Student: The target is a flowering-plant protein, replication protein A 14 kDa subunit B-like: MDTSSPSVFVNAELLRVHIGKKVRAVVHVIQSDGEITTGKSTDEHQLIVKGLPHVSLMSYVEVIGIAESDQSIRAETWTNFGNTFDTQSYNQVCQLANGEFKGLFL

The starting binder is a nanobody, numbered sequentially along its chain: EVQLVESGGGLVQPGGSLRLSCAASRFTFSNVDMLWVRQAPGKGLEWVSEINPSGGSTKYPDSVKGRFTISRDNAKNTLYLQMNSLRPEDTAVYYCAAIGILYYPDSRPGAGFYRGQGTLVTVSS

The predicted pose of the binder on its target:
């Protein structure tokens, strides 16, 4: 896992304020064709990940990449977490990183 | 369970120095952002430093910039805070903290914000 690069923890609703920035997100995969992955962010909104190789459906995948739009990320690195992940705790991390402790992470 | 154990607190006179340490275990330390936060008597939590996983990027609020230095030793799973030119207003309980996605040897990754029990720093003449 390459976690040494700066990135902002986001879910789908936070993506639009970070367009052009390196972000870190988790997607629950619904469709994957080896180029485009479509799924749900941890806040249940749609998330599109470009440049991700084919991954098993229903996997939770951490993606680090560049936010290209309010619902899409171009992947640079990724890690498959398997079929379970605590999405509620992840959303709390996103709120802290984008709210109370925002200045620490940027 | 994440374990963070702070040490190095104590009583020191204004203008003095202390070095805090934090021993981390039960998660992959080298992959997570680490912080020092503090809580002065009767006050809320205040961040005082952040360091990225590699140790190459550090951040400080203006209240401590130039006086405090965060560092980490990933080989020893240890986080440090060097505090110089201490002032009475630096009196607080200091906590080592981790935020983000933490990886564990024998279980799935978990997201969260974790802190230890804290170590008391008192700056008084």
């Amino acid at each position: 896992m390459d976690t040494s690069s700066p990135s902002v923890f986001v879910n789908a609703e936070l993506l639009r304020v970070h367009i052009g920035k390196k972000v870190r997100a988790v997607v629950h995969v619904i469709q994957s064709d080896g180029e485009i992955t479509t799924g749900k962010s941890t806040d249940e909104h749609q998330l599109i990940v470009k440049g991700l190789p084919h991954v098993s459906l229903m996997s939770y995948v951490e993606v680090i990449g560049i936010a290209e739009s309010d619902q899409s990320i171009r992947a640079e690195t990724w890690t498959n977490f398997g079929n379970t992940f605590d999405t509620q705790s992840y959303n709390q991390v996103c709120q802290l990183a984008n709210g109370e402790f925002k200045g620490l992470f940027l | 369970e994440v374990q963070l154990v702070e040490s190095g607190g104590g009583l020191v006179q204004p203008g003095g120095s202390l070095r805090l340490s934090c021993a981390a275990s039960r998660f992959t330390f080298s992959n997570v952002d680490m912080l020092w936060v503090r809580q002065a008597p009767g006050k809320g939590l205040e961040w005082v430093s952040e360091i990225n996983p590699s140790g190459g990027s550090t951040k400080y609020p203006d209240s401590v910039k130039g006086r405090f230095t965060i560092s980490r030793d990933n080989a020893k799973n240890t986080l440090y805070l060097q505090m110089n030119s201490l002032r009475p207003e630096d009196t607080a309980v200091y906590y080592c903290a981790a935020i983000g996605i933490l990886y564990y040897p024998d279980s799935r990754p978990g997201a969260g914000f974790y802190r230890g029990q804290g170590t008391l720093v008192t700056v008084s003449s």

How does it sit?

Tutor: Every structure and outcome here is a computed prediction, not a laboratory measurement. The binder's CDR3 loop does most of the touching, lying against target Phe81, Tyr90, Leu96, Phe101 and Phe105. Its framework Trp47 rests on target Leu104.

Student: Take asparagine 52 to serine, isoleucine 101 to tryptophan and alanine 111 to proline. Asn52 has no steady contact, Ile101 meets target Glu62, Phe81 and Tyr90, and Ala111 meets target Ser89 and Tyr90. These swaps would impair recognition. True?

Tutor: True, predicted recognition is impaired, and no reliable pose emerges. Tryptophan may crowd the site or proline strain the loop, but their effects can't be separated. The start remains the parent, the best design so far.

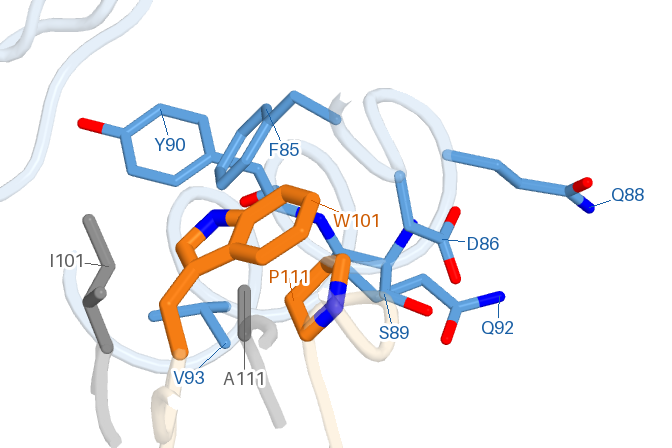
Isoleucine 101 to tryptophan and alanine 111 to proline, overlaid on the parent's pose near target Ser89 and Tyr90, with old side chains gray, new ones orange and target residues blue. In every panel, a dashed line is a polar contact in that particular model; the text counts only contacts that most of the models share.

Student: In CDR2, Glu50 grazes target Leu104, and Lys59 grazes target Leu104 and Leu106. Does glutamate 50 to proline with lysine 59 to phenylalanine enhance predicted affinity?

Tutor: No, predicted affinity is comparable. Both new residues lie against target Leu104, but that brings no net benefit, so the parent stays.

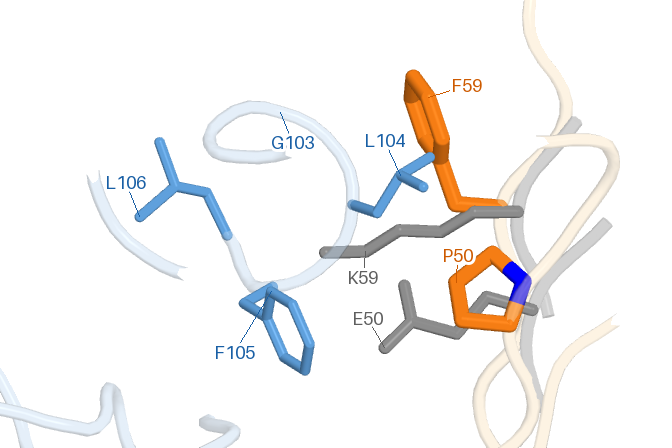
Lysine 59 to phenylalanine and glutamate 50 to proline, beside target Leu104 and Leu106.

Student: Asp33 in CDR1 has no steady contact, and Gly112 in CDR3 brushes target Val93. Is weaker binding expected from aspartate 33 to leucine with glycine 112 to lysine?

Tutor: Yes, weaker binding is predicted, with no dependable pose. A long, charged lysine may fit poorly beside that valine, though losing the aspartate could also matter.

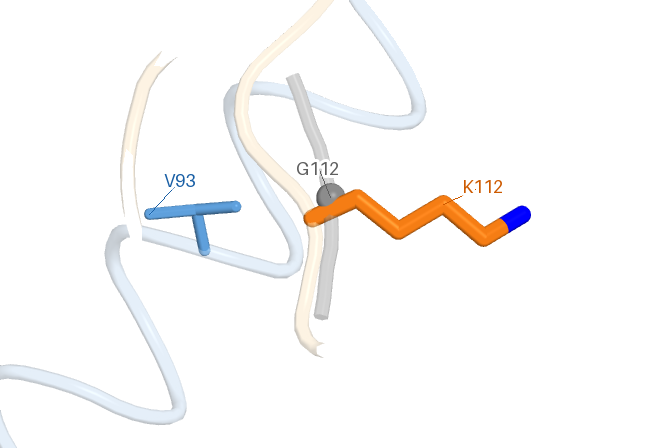
Glycine 112 to lysine, overlaid on the parent's pose near target Val93.

Student: Does aspartate 33 to leucine improve recognition when paired with tyrosine 103 to tryptophan? That CDR3 tyrosine leans on target Phe81.

Tutor: No, predicted recognition worsens, and the binder's placement is uncertain. Suspicion falls on the shared leucine swap, but neither design isolates it.

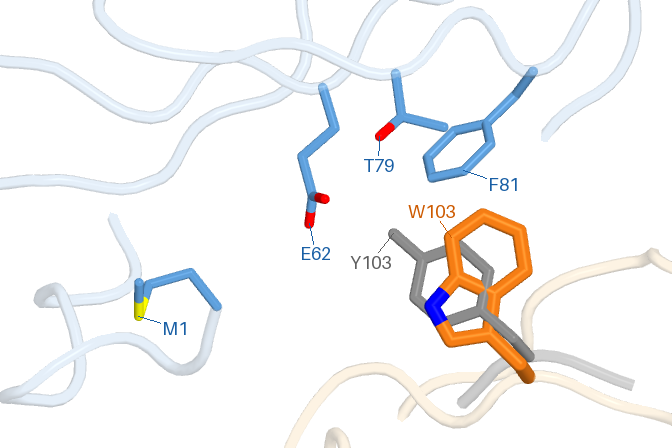
Tyrosine 103 to tryptophan, near target Glu62, Thr79 and Phe81.

Student: Ile99 in CDR3 touches target Leu96 and Phe105. Isoleucine 99 to leucine with aspartate 33 to lysine would impair recognition. True?

Tutor: True, the prediction is poorer. Reversing the charge at position 33 is the more drastic change, though there is no trustworthy pose to show its effect.

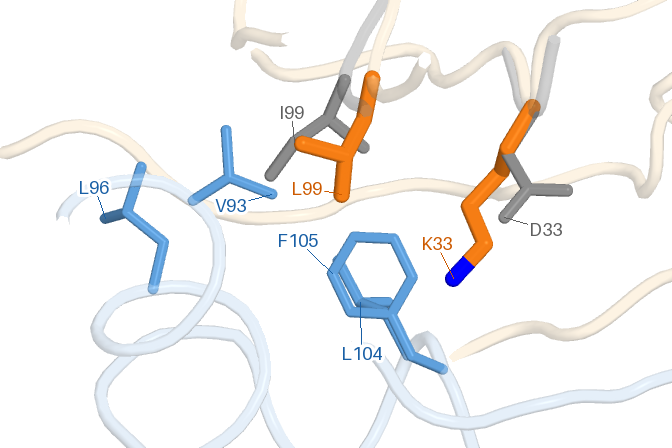
Isoleucine 99 to leucine and aspartate 33 to lysine, overlaid on the parent's pose near target Leu96 and Phe105.

Student: Does isoleucine 99 to leucine alone enhance modelled affinity?

Tutor: Yes, predicted affinity is enhanced, and this becomes the parent. Leu99 keeps both contacts and adds target Val93, probably because branching farther from the backbone suits this hydrophobic patch. That also implicates Lys33 in the previous design's setback.

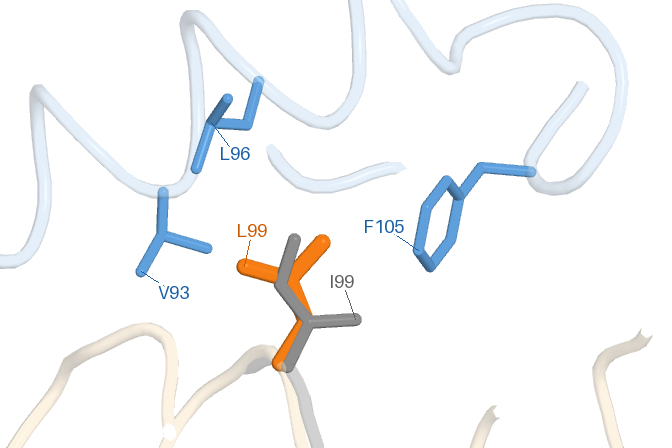
Isoleucine 99 to leucine, among target Val93, Leu96 and Phe105.

Student: Neither Asn31 in CDR1 nor Ser57 in CDR2 steadily touches the target. Is weaker binding expected from asparagine 31 to arginine with serine 57 to arginine?

Tutor: No, better binding is expected, and both carry forward. Arg57 hydrogen-bonds to the backbone of target Ser4 and lies along Ser5 and Pro6. Arg31 finds no steady partner, so the longer reach at position 57 is the likelier cause.

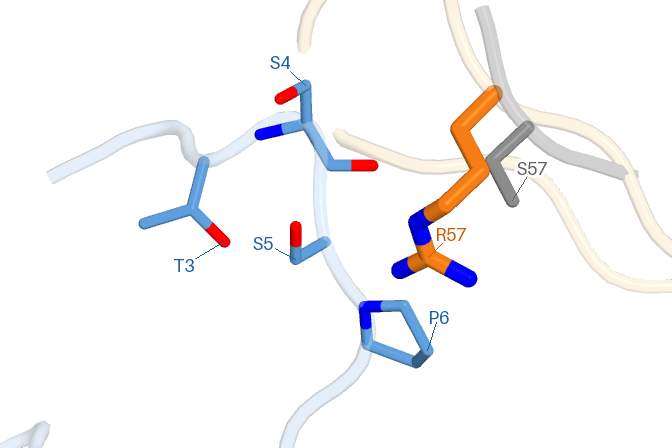
Serine 57 to arginine, beside target Ser4, Ser5 and Pro6.

Student: Phe113 in CDR3 rests on target Leu96 and Phe101. Does phenylalanine 113 to tyrosine improve recognition, together with arginine 31 to phenylalanine at that unengaged position?

Tutor: No, modelled recognition worsens. Tyr113 keeps the same neighbors and Phe31 gains none, while Arg57 loses its hydrogen bond. A hydroxyl may be unwelcome in that nonpolar spot, but either swap could be responsible.

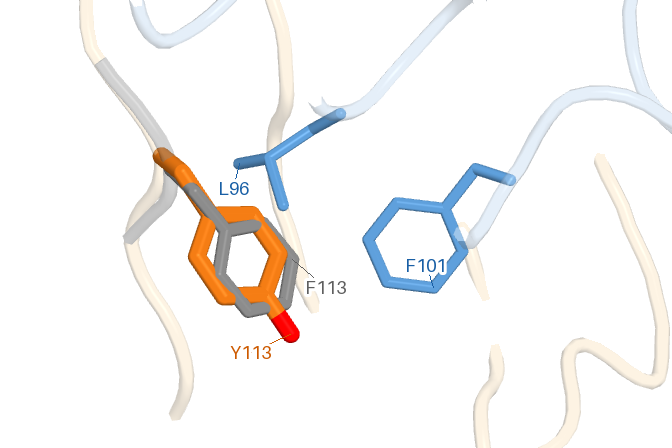
Phenylalanine 113 to tyrosine, against target Leu96 and Phe101.

Student: Binder Ile101 sits against target Glu62, Phe81 and Tyr90. Isoleucine 101 to tyrosine would impair recognition. True?

Tutor: True, and the predicted loss is large. Tyrosine hydrogen-bonds to target Glu62 and reaches Phe9 and Arg24, but leaves Tyr90. Binder Arg57 and Lys59 also lose contacts, suggesting that the bigger ring is accommodated at CDR2's expense.

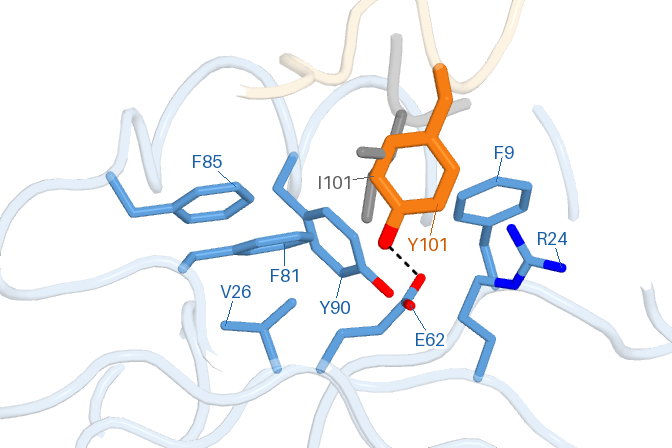
Isoleucine 101 to tyrosine, among target Phe9, Arg24, Glu62, Phe81 and Tyr90.

Student: Asn52 now skims target Asp2 and Thr3, and Arg108 in CDR3 touches target Thr84. Does asparagine 52 to serine with arginine 108 to serine enhance predicted affinity?

Tutor: Yes, computed affinity is enhanced, giving a new parent. Ser52 hydrogen-bonds to target Asp2, and Ser108 to target Thr84. Small hydroxyl side chains plausibly suit these polar partners, though neither swap can take sole credit.

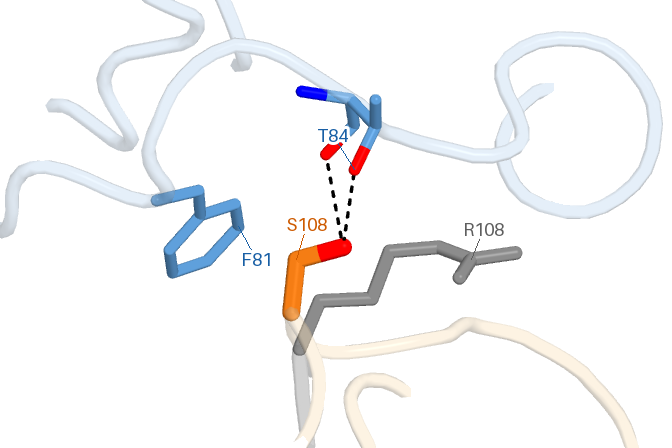
Arginine 108 to serine, near target Phe81 and Thr84.

Student: Lys59 now lies on target Leu104 and hydrogen-bonds to the backbone there and at Leu106. Is weaker binding predicted for lysine 59 to methionine?

Tutor: Yes, weaker binding is expected. Methionine still touches target Leu104 but has no amino group to donate those hydrogen bonds, which likely explains the drop.

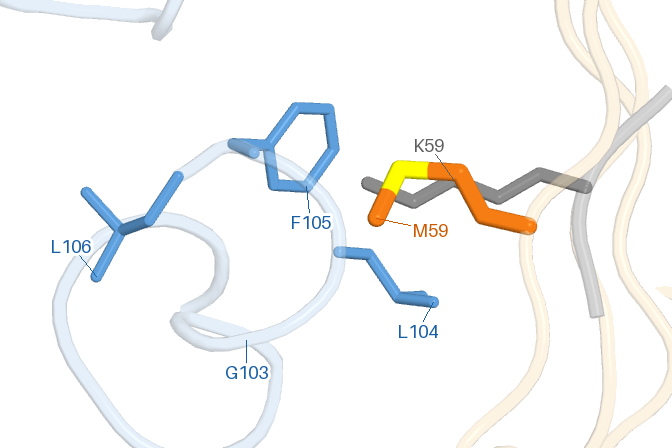
Lysine 59 to methionine, beside target Gly103 through Leu106.

Student: Leu35 in CDR1 meets target Leu104, and Leu99 meets target Val93, Leu96 and Phe101. Does leucine 35 to phenylalanine with leucine 99 to phenylalanine improve recognition?

Tutor: No, predicted recognition worsens. Those contacts persist, and Phe99 adds target Ala97 and Phe105, but framework Val37 and Trp47 lose target Phe101. The extra bulk may hold the framework away.

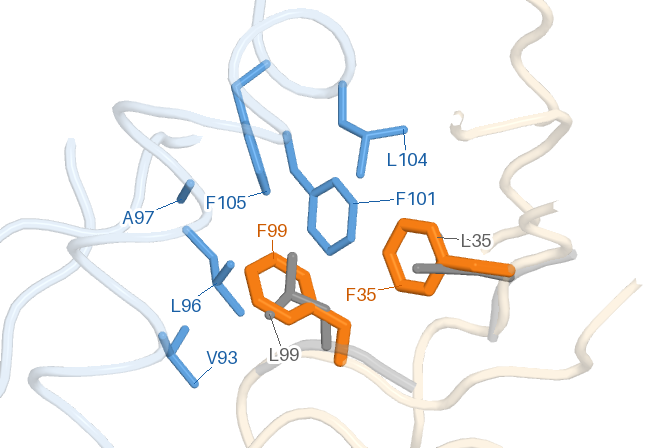
Leucine 99 to phenylalanine and leucine 35 to phenylalanine, near target Leu96, Phe101 and Leu104.

Student: Ser52 bonds to target Asp2, Pro109 touches target Phe81, and Ala111 nestles against target Phe85, Ser89 and Tyr90. Serine 52 to lysine, proline 109 to methionine and alanine 111 to tyrosine would impair recognition. True?

Tutor: True, predicted recognition is severely impaired. Lys52 loses target Asp2, Met109 keeps target Phe81, and Tyr111 hydrogen-bonds to target Arg24 and Glu62. The binder shifts, perhaps because tyrosine cannot fit where alanine sits.

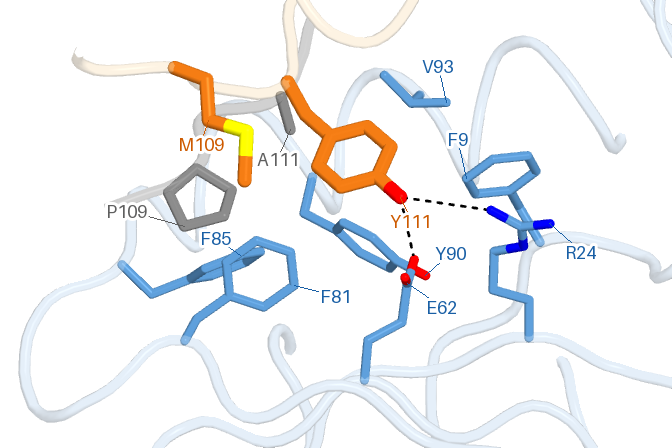
Alanine 111 to tyrosine and proline 109 to methionine, near target Arg24, Glu62, Phe81 and Tyr90.

Student: Consider serine 52 to asparagine, leucine 102 to isoleucine and serine 107 to glycine. Ser52 has that bond to target Asp2, while the two CDR3 residues lack steady contacts. Is computed affinity enhanced?

Tutor: Yes, predicted affinity rises, and all three carry forward. None steadily touches the target, but binder Gly56 now bonds backbone to backbone with target Asp2, and Lys59 bonds to target Ser5. Other hydrogen bonds disappear, including Ser108's, so the contacts don't clearly explain the gain.

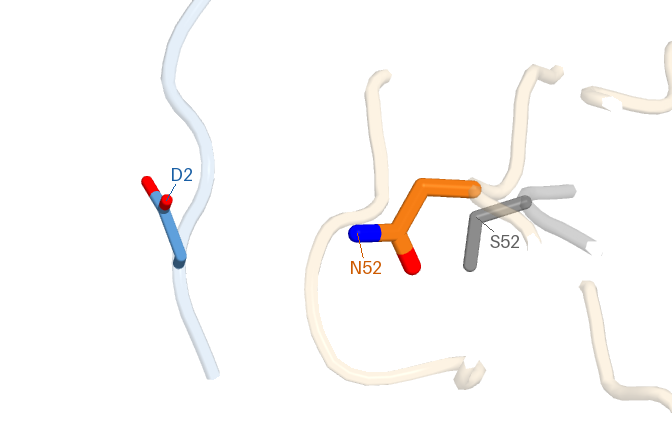
Serine 52 to asparagine, near target Asp2.

Student: Gly55 grazes target Met1, Gly100 grazes target Phe9 and Val93, and Pro109 rests on target Phe81 and Phe85. Is weaker binding expected from glycine 55 to leucine, glycine 100 to leucine and proline 109 to isoleucine?

Tutor: Yes, far weaker binding is predicted, with no reliable placement. Glycine and proline often set a loop's shape, so these bulkier replacements may distort CDR2 or CDR3.

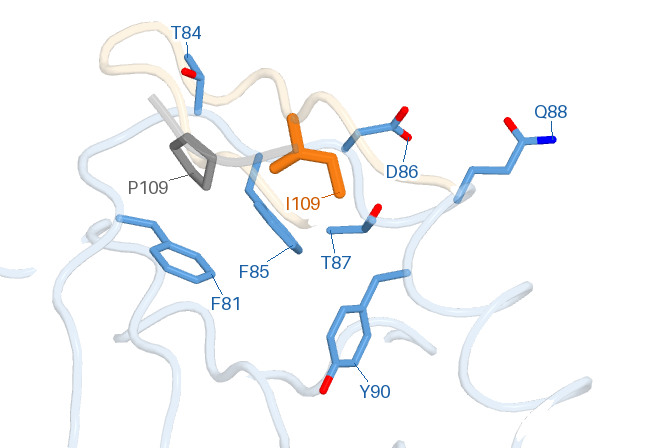
Proline 109 to isoleucine, overlaid on the parent's pose near target Phe81 and Phe85.

Student: Arg57 touches target Asp2 and Pro6, Leu99 touches target Val93, Leu96, Phe101 and Phe105, and Ile101 touches target Phe81, Phe85 and Tyr90. Do arginine 57 to threonine, leucine 99 to isoleucine and isoleucine 101 to tryptophan improve recognition?

Tutor: No, predicted recognition worsens greatly, and no convincing pose forms. This removes two residues that accompany earlier gains and again puts a large ring at binder position 101, so all three may contribute.

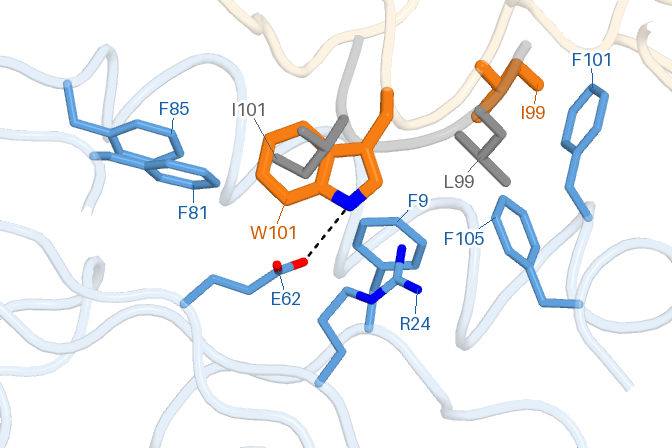
Isoleucine 101 to tryptophan and leucine 99 to isoleucine, near target Phe81, Phe85 and Phe105.

Student: Which design is best overall?

Tutor: The current parent, predicted to bind far better than the start. It differs by Arg31, Arg57, Leu99, Ile102, Gly107 and Ser108, with position 52 back to asparagine: EVQLVESGGGLVQPGGSLRLSCAASRFTFSRVDMLWVRQAPGKGLEWVSEINPSGGRTKYPDSVKGRFTISRDNAKNTLYLQMNSLRPEDTAVYYCAALGIIYYPDGSPGAGFYRGQGTLVTVSS

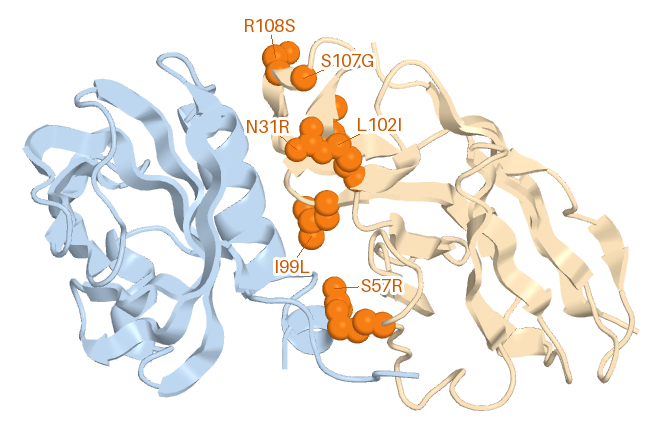
The whole final complex, with the target pale blue, the binder pale orange and side chains that differ from the start as orange spheres.

Student: So what does this target want from a binder?

Tutor: The predictions favor closely fitted nonpolar side chains at the center. Binder Leu99 and Phe113 cover the helical patch around target Leu96 and Phe101, while Ile101, Pro109 and a small Ala111 fit the aromatic cluster of target Phe81, Phe85 and Tyr90. Binder Leu35, Val37, Leu45 and Trp47 extend the cover over target Phe101 and Leu104.

Around that center, they favor Lys59 bonding to the target's C-terminal backbone, a long Arg57 and the CDR2 backbone along its N-terminus, and an acidic Asp33. In the best design that aspartate forms a salt bridge with target Arg24, which may be why every design replacing it fares worse.

They disfavor aromatic rings at binder position 101 and methionine at 59. Less certainly, since those swaps come in combination, they disfavor added bulk at 35, 99 and 111 or at glycines 55, 100 and 112. A larger side chain can gain contacts of its own while costing the binder others elsewhere.